Side-chain replacements in a minibinder against bS18-alanine N-acetyltransferase

The target is [ribosomal protein bS18]-alanine N-acetyltransferase from Pseudomonadota: MVSPRVMTNKDLQLVHNIECSANQFPWTLKNFSDSLDAGHYAWVYSDAYDVVLGYAIVQLVLDEAHLLNLCVRPDMQRQGYGRFILEHIIDFSKARSASIVVLEVRESNKKAQNLYEQLGFNEMSVRRAYYPAENGRENAILMGLDLSMLSIFGDI

The starting binder has 87 residues: MTKEEKLEKLERKLEKVLKKSKERLEQLEYFKKNPEEYASLIAPKPPNYGSPIFTAEEWDQRAEAQKKEAKKEVGLIIDEMIEVLNQ

The two are predicted to dock like this:
Amino acid sequence: MVSPRVMTNKDLQLVHNIECSANQFPWTLKNFSDSLDAGHYAWVYSDAYDVVLGYAIVQLVLDEAHLLNLCVRPDMQRQGYGRFILEHIIDFSKARSASIVVLEVRESNKKAQNLYEQLGFNEMSVRRAYYPAENGRENAILMGLDLSMLSIFGDI
Amino acid sequence: MTKEEKLEKLERKLEKVLKKSKERLEQLEYFKKNPEEYASLIAPKPPNYGSPIFTAEEWDQRAEAQKKEAKKEVGLIIDEMIEVLNQ
């Protein structure tokens, strides 16, 4: 069973270690601390043995929930944890009356894009040369999940 | 529930979808004309990422995506109305 809890400053070194292990161009410790200081919604996710498996950070802006970072430990991937975290973020966003969840993802990250599409996200735009990459830059795909229409269909 | 009541609920749902779509498209157009205002609202990105400011083309792509989603949803509601009328 996966258990979410609020991320605090005490989690930042562990979260940063996971980030560096999972990403070639990781967020810095300062990026994470700035998010907490800004009041973004941040969670750490643990398995049934209280082992931290991942984290996520969300900003609520206007009627949008922005998924700023979502990561599962590389050694714990392919066990449905990414889906669980994303479903938790969707439920959180619905509870806060967000009309849409938006995120950016590397164009090359087809696994994450497929997961997002399975949960109803659609491509909204391409942000050219958005991410750093080893041999230049990489495009980002902006994706969105419309939450207002799910509520409308559920009322019938 | 009567056929008339079902159709009335679907008509209200259609009105909500159209109103929400119009509001979102107006918001996207506003930020296309005022992109720095949008950028000031969203979280700062790591400094090695690209510009936080969306180009006019990127805003147009977002608007086209919203139109496509709204058309899909309208189509689903209309299909349901037709199904009710055929009962």

The binder has three helices, with a long loop between the second and third. Helix 2 sits beside target residues Q59 to E64, and the loop reaches target E104 and R127 to R137. Helix 3 follows the target strand from N122 to R127 and, along with helix 1, approaches a hydrophobic target helix bearing M149, L150, I152 and F153.

All structures are computer models, and all effects on binding are predicted from them, not measured. Each mutant is compared with its parent, the best design so far, and replacements always refer to the binder.

1. Y38R, in helix 2, has a strongly negative predicted effect. The tyrosine's hydrogen bond to target E64 becomes a salt bridge. Pairing opposite charges looks attractive, but the site may prefer a rigid aromatic donor to a flexible one that is costly to strip of water.

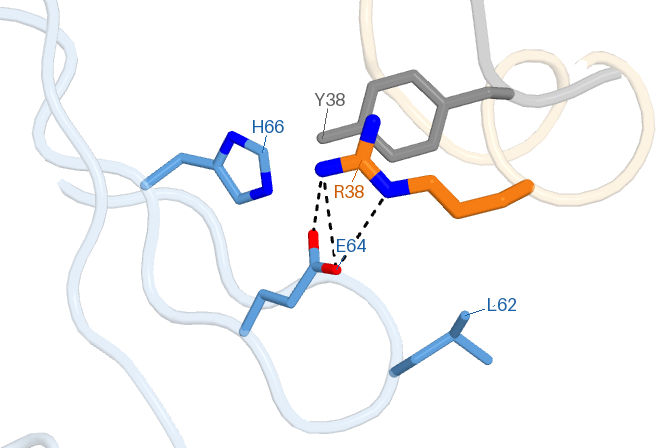
Y38R beside target L62, E64 and H66, with the old side chain gray, the new one orange and target residues blue. Only one of the repeated predictions is pictured each time, with dashes for its possible hydrogen bonds; some don't hold up in repeat predictions, and the text doesn't count them.

2. I42N, in the loop, underperforms badly in silico. The isoleucine only grazes target Q59, V61 and H66, yet the mutant cannot be placed reliably on the target. Those light contacts do not explain so large a loss; the isoleucine may help shape the loop.

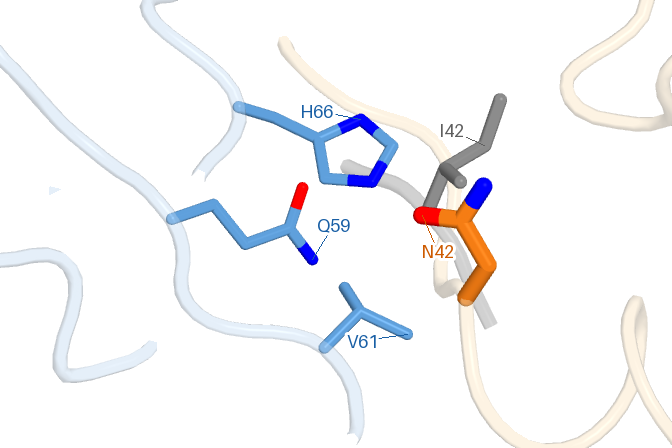
I42N with target Q59, V61 and H66.

3. For Q27H/R62I, the predicted effect is negative. In helix 1, position 27 gives up faint contact with target L62, D63 and E64. In helix 3, the arginine's salt bridge to target E64, backbone hydrogen bond with M124 and contact with L142 give way to packing against M124. That seems the likelier cause, though the replacements are not separated.

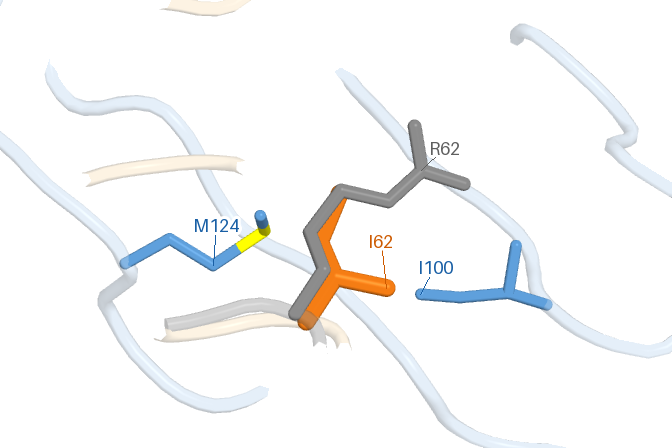
R62I near target I100 and M124, with the parent overlaid on the new pose.

4. L41M/E80W performs about like the parent in silico and is not kept. In helix 2, methionine preserves the backbone hydrogen bond to target Q59 and contact with L62, and adds V61. In helix 3, tryptophan reaches target L150 and I156, where glutamate had no lasting partner. Extra contact need not improve a design.

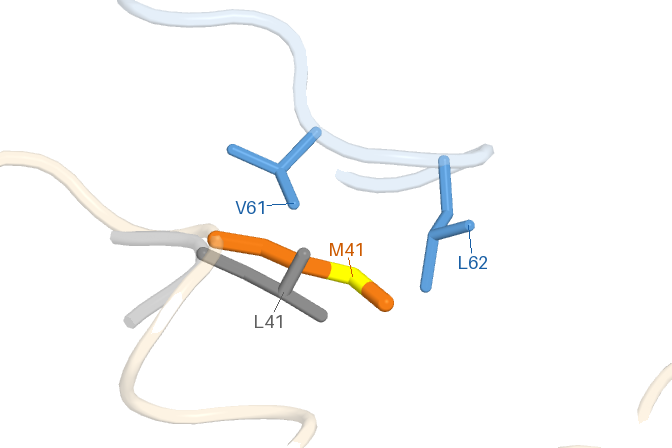
L41M next to target V61 and L62.

5. E58I, in helix 3, underperforms in silico. The glutamate lies against target R127 and pairs with its charge, whereas isoleucine rests on target S125. The binder's loop also loses contacts with target Y130, P132 and R137, so the salt bridge may help seat the neighboring interface.

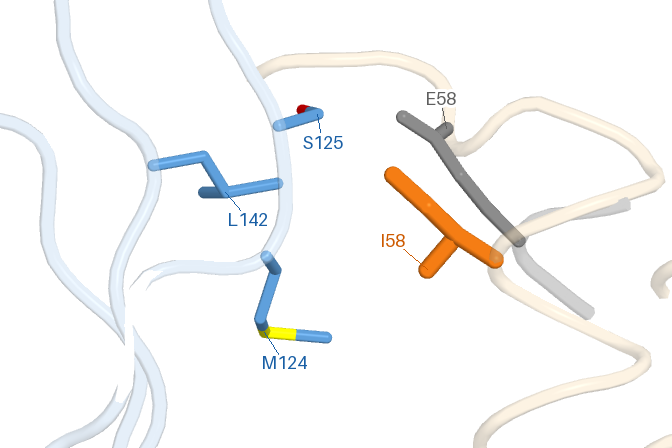
E58I with target M124, S125 and L142, the parent superimposed on the new pose.

6. The predicted effect of P52I/I53Y, both in the loop, is neutral, and the parent stays. Proline skims target R127, while the new isoleucine meets target E104 and Y130. Position 53 keeps its hydrogen bond to target R127, which uses the backbone and so may tolerate different side chains.

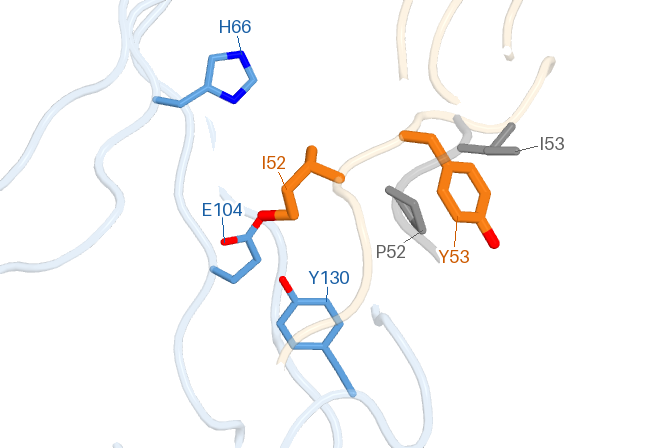
P52I/I53Y near target H66, E104 and Y130, with the parent overlaid on the new pose.

7. K20R/E58D roughly matches the parent in silico and is set aside. In helix 1, arginine trades the lysine's contact with target M149 for hydrogen bonds to S99 and S148 and a salt bridge to D146. The shorter aspartate no longer pairs with target R127. A gain and a loss may be cancelling.

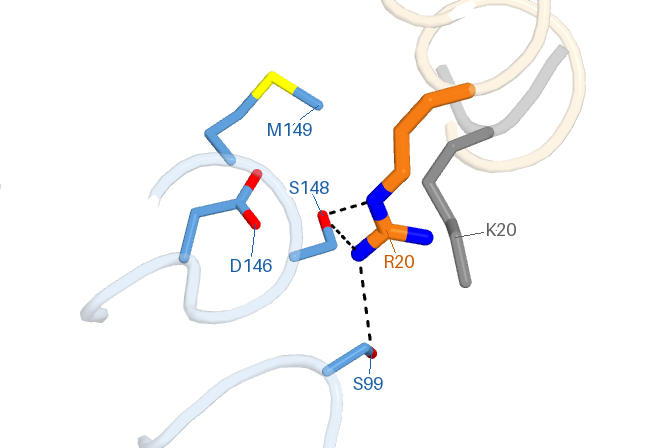
K20R among target S99, D146, S148 and M149.

8. R62F has a negative predicted effect. The ring lies against target M124 and L142, but the salt bridge to E64 and the backbone hydrogen bond with M124 disappear. Although binder R24 now pairs with target E64, hydrophobic packing apparently cannot replace what arginine supplies at position 62.

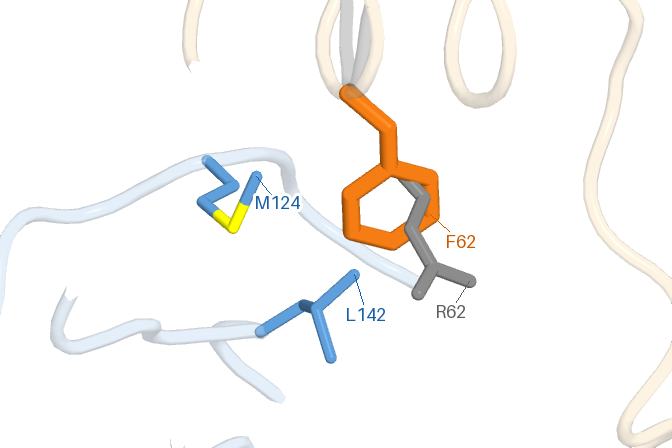
R62F against target M124 and L142, the parent superimposed on the new pose.

9. K9F/K16L, in helix 1, outperforms in silico and becomes the parent. Binder K9 has no stable partner and K16 only brushes target I152. Now phenylalanine meets target F153, and leucine meets I152 and I156. Nonpolar side chains plausibly cover this greasy surface better than lysines, though neither replacement can be credited alone.

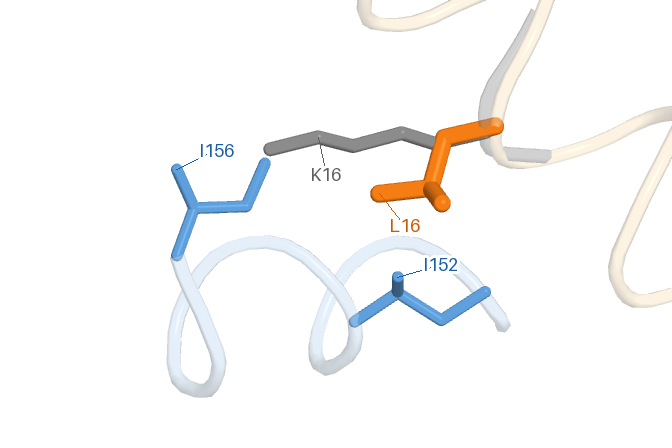
K16L with target I152 and I156, the previous parent overlaid on the new pose.

10. With F54Y/E69I the predicted effect is positive, and both are carried forward. In this parent, loop residue F54 touches target L142; tyrosine also lies along R127. In helix 3, isoleucine settles against target N122, replacing a glutamate loosely adjacent to target D146 through M149. Better packing or less repulsion from D146 could contribute, but their shares are unknown.

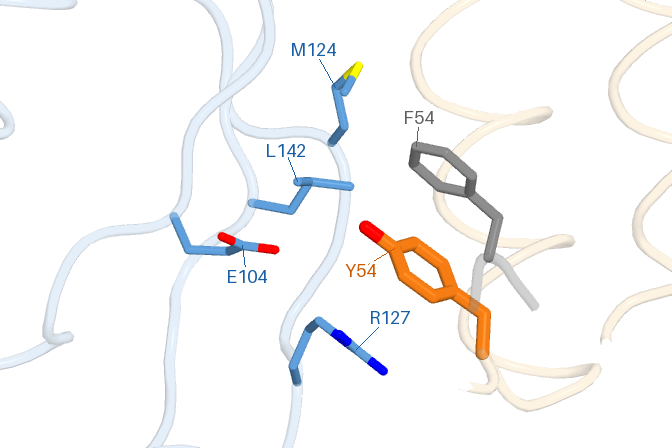
F54Y amid target E104, M124, R127 and L142.

11. Y38R/Y54V underperforms by a wide margin in silico. Arginine again forms a salt bridge with target E64, while binder R62 loses its own. Valine gives up the ring's contact with target L142 and scarcely reaches R127. Since Y38R alone was strongly unfavorable, the cost of valine is uncertain.

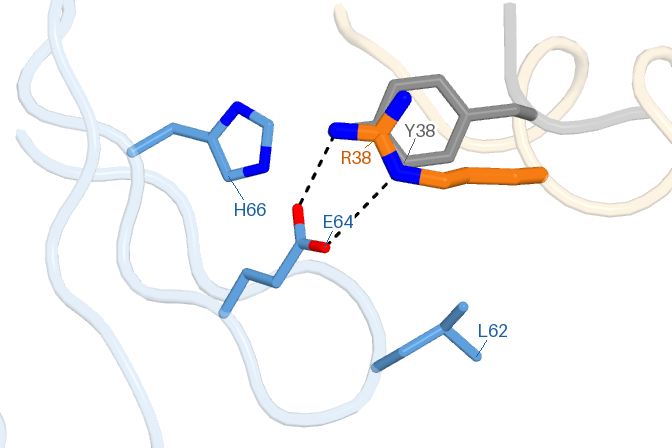
Y38R alongside target L62, E64 and H66.

12. Y49W, in the loop, makes no appreciable predicted difference, so tyrosine stays. Either ring nestles against target Y130, Y131 and P132, suggesting that an aromatic face serves here with or without the hydroxyl.

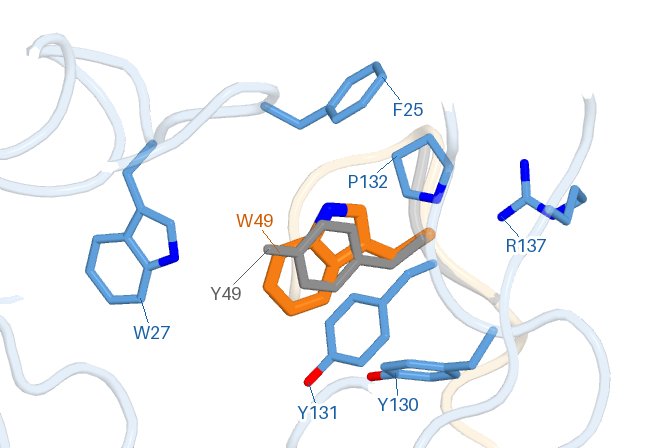
Y49W with target F25, W27, Y130, Y131, P132 and R137.

13. The predicted effect of Y38Q/Y54F is strongly negative. Glutamine makes no persistent contact, losing the tyrosine's hydrogen bond and packing with target E64. Phenylalanine still touches target R127 and L142 and was present in earlier parents, so position 38 is the more probable source of the loss.

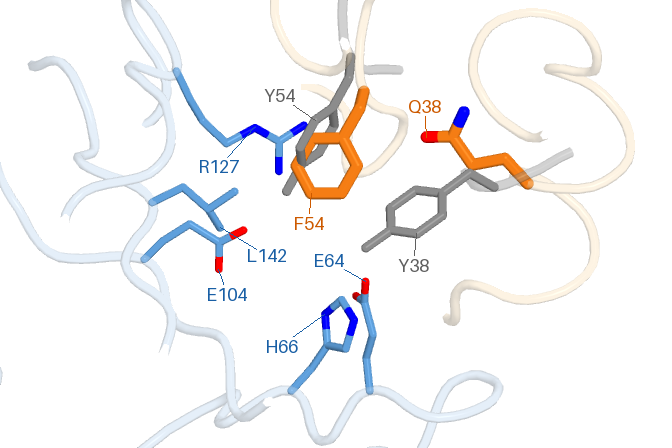
Y38Q/Y54F near target E64, H66, E104, R127 and L142.

14. Q27R/K45L underperforms the parent in silico. At position 27, a hydrogen bond to target D63 becomes a salt bridge. In the loop, leucine leans on target Y130 and forfeits the lysine's salt bridge to E104. That lost pairing may outweigh the new one, but neither replacement is tested alone.

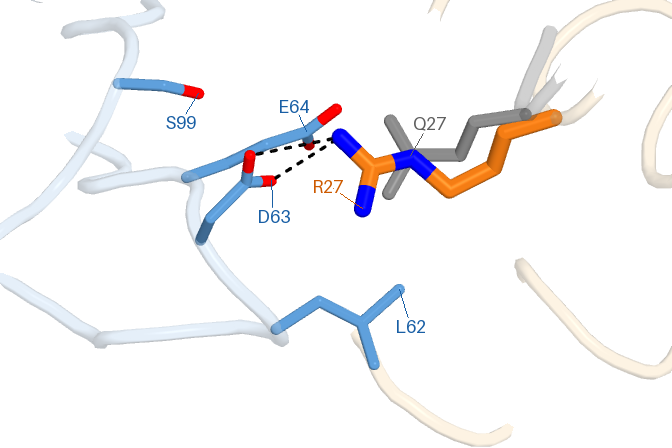
Q27R beside target L62, D63, E64 and S99.

15. E73F, in helix 3, has a positive predicted effect and joins the parent. Glutamate already touches target M149 and F153; phenylalanine keeps those contacts and adds L150. The gain probably comes from placing a nonpolar ring where a charge had faced a hydrophobic patch.

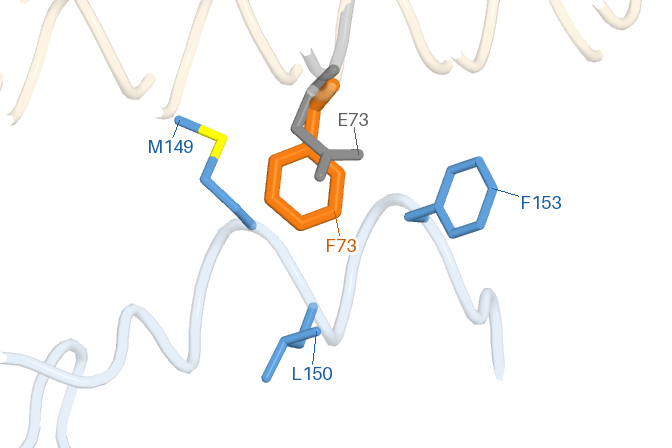
E73F against target M149, L150 and F153.

16. In silico, R62M/F73E underperforms. Methionine retains the backbone hydrogen bond with target M124 and contact with L142, but cannot form a salt bridge with E64. Glutamate at 73 keeps target M149 and loses L150 and F153. Undoing the previous gain could itself explain the result, leaving methionine's part unclear.

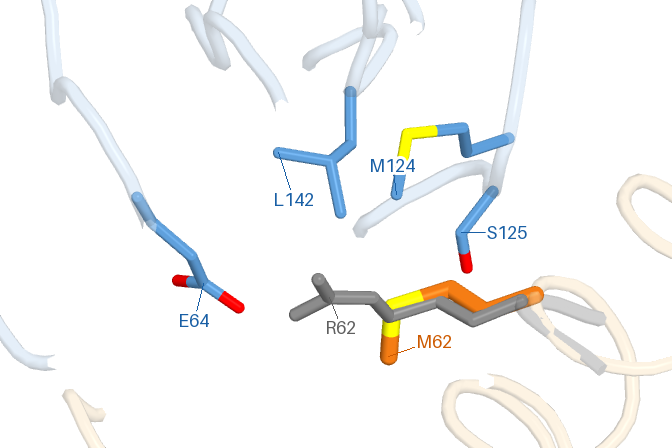
R62M with target E64, M124, S125 and L142.

17. For V17E, in helix 1, the predicted effect is negative. Both side chains touch target M149 and I152, so the likely problem is a carboxylate held against nonpolar neighbors. Binder L16 also loses target I152, and binder K13 loses its hydrogen bond to the backbone of target F153.

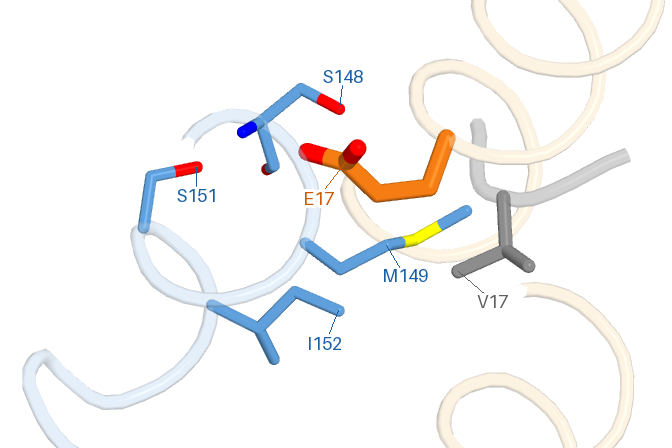
V17E near target S148, M149, S151 and I152.

The best design is mutant 15, which carries K9F/K16L/F54Y/E69I/E73F and far outperforms the starting binder in silico, with a confidently modelled interface: MTKEEKLEFLERKLELVLKKSKERLEQLEYFKKNPEEYASLIAPKPPNYGSPIYTAEEWDQRAEAQKKIAKKFVGLIIDEMIEVLNQ

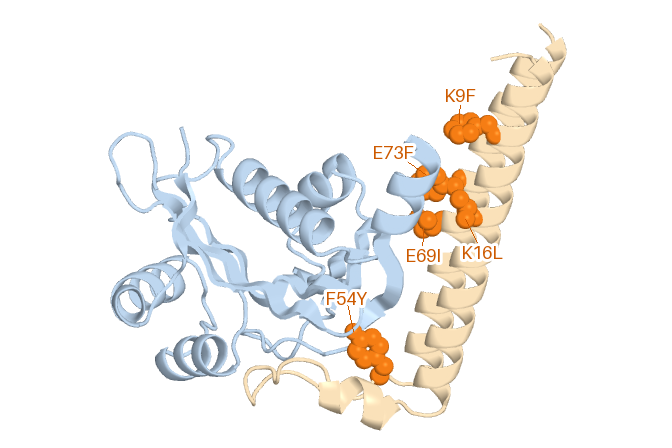
The final complex, with the target pale blue, the binder pale orange and side chains that differ from the start as orange spheres.

The predictions favor a binder that covers the target's M149, L150, I152 and F153 with nonpolar side chains. The clearest evidence is for phenylalanine at binder position 73 and valine at 17, each preferred to glutamate. Binder F9 with L16, and Y54 with I69, are supported only as pairs.

Elsewhere, the predictions favor keeping specific polar partners: binder Y38 and R62 for target E64, binder E58 for target R127 and, less certainly, binder K45 for target E104. In the binder's loop, isoleucine is much preferred to asparagine at 42, and either tyrosine or tryptophan suits 49. The changes they disfavor are exchanging the tyrosine at 38 for a flexible polar residue, trading those salt bridges for hydrophobic contact, and placing acidic side chains against the target's hydrophobic helix.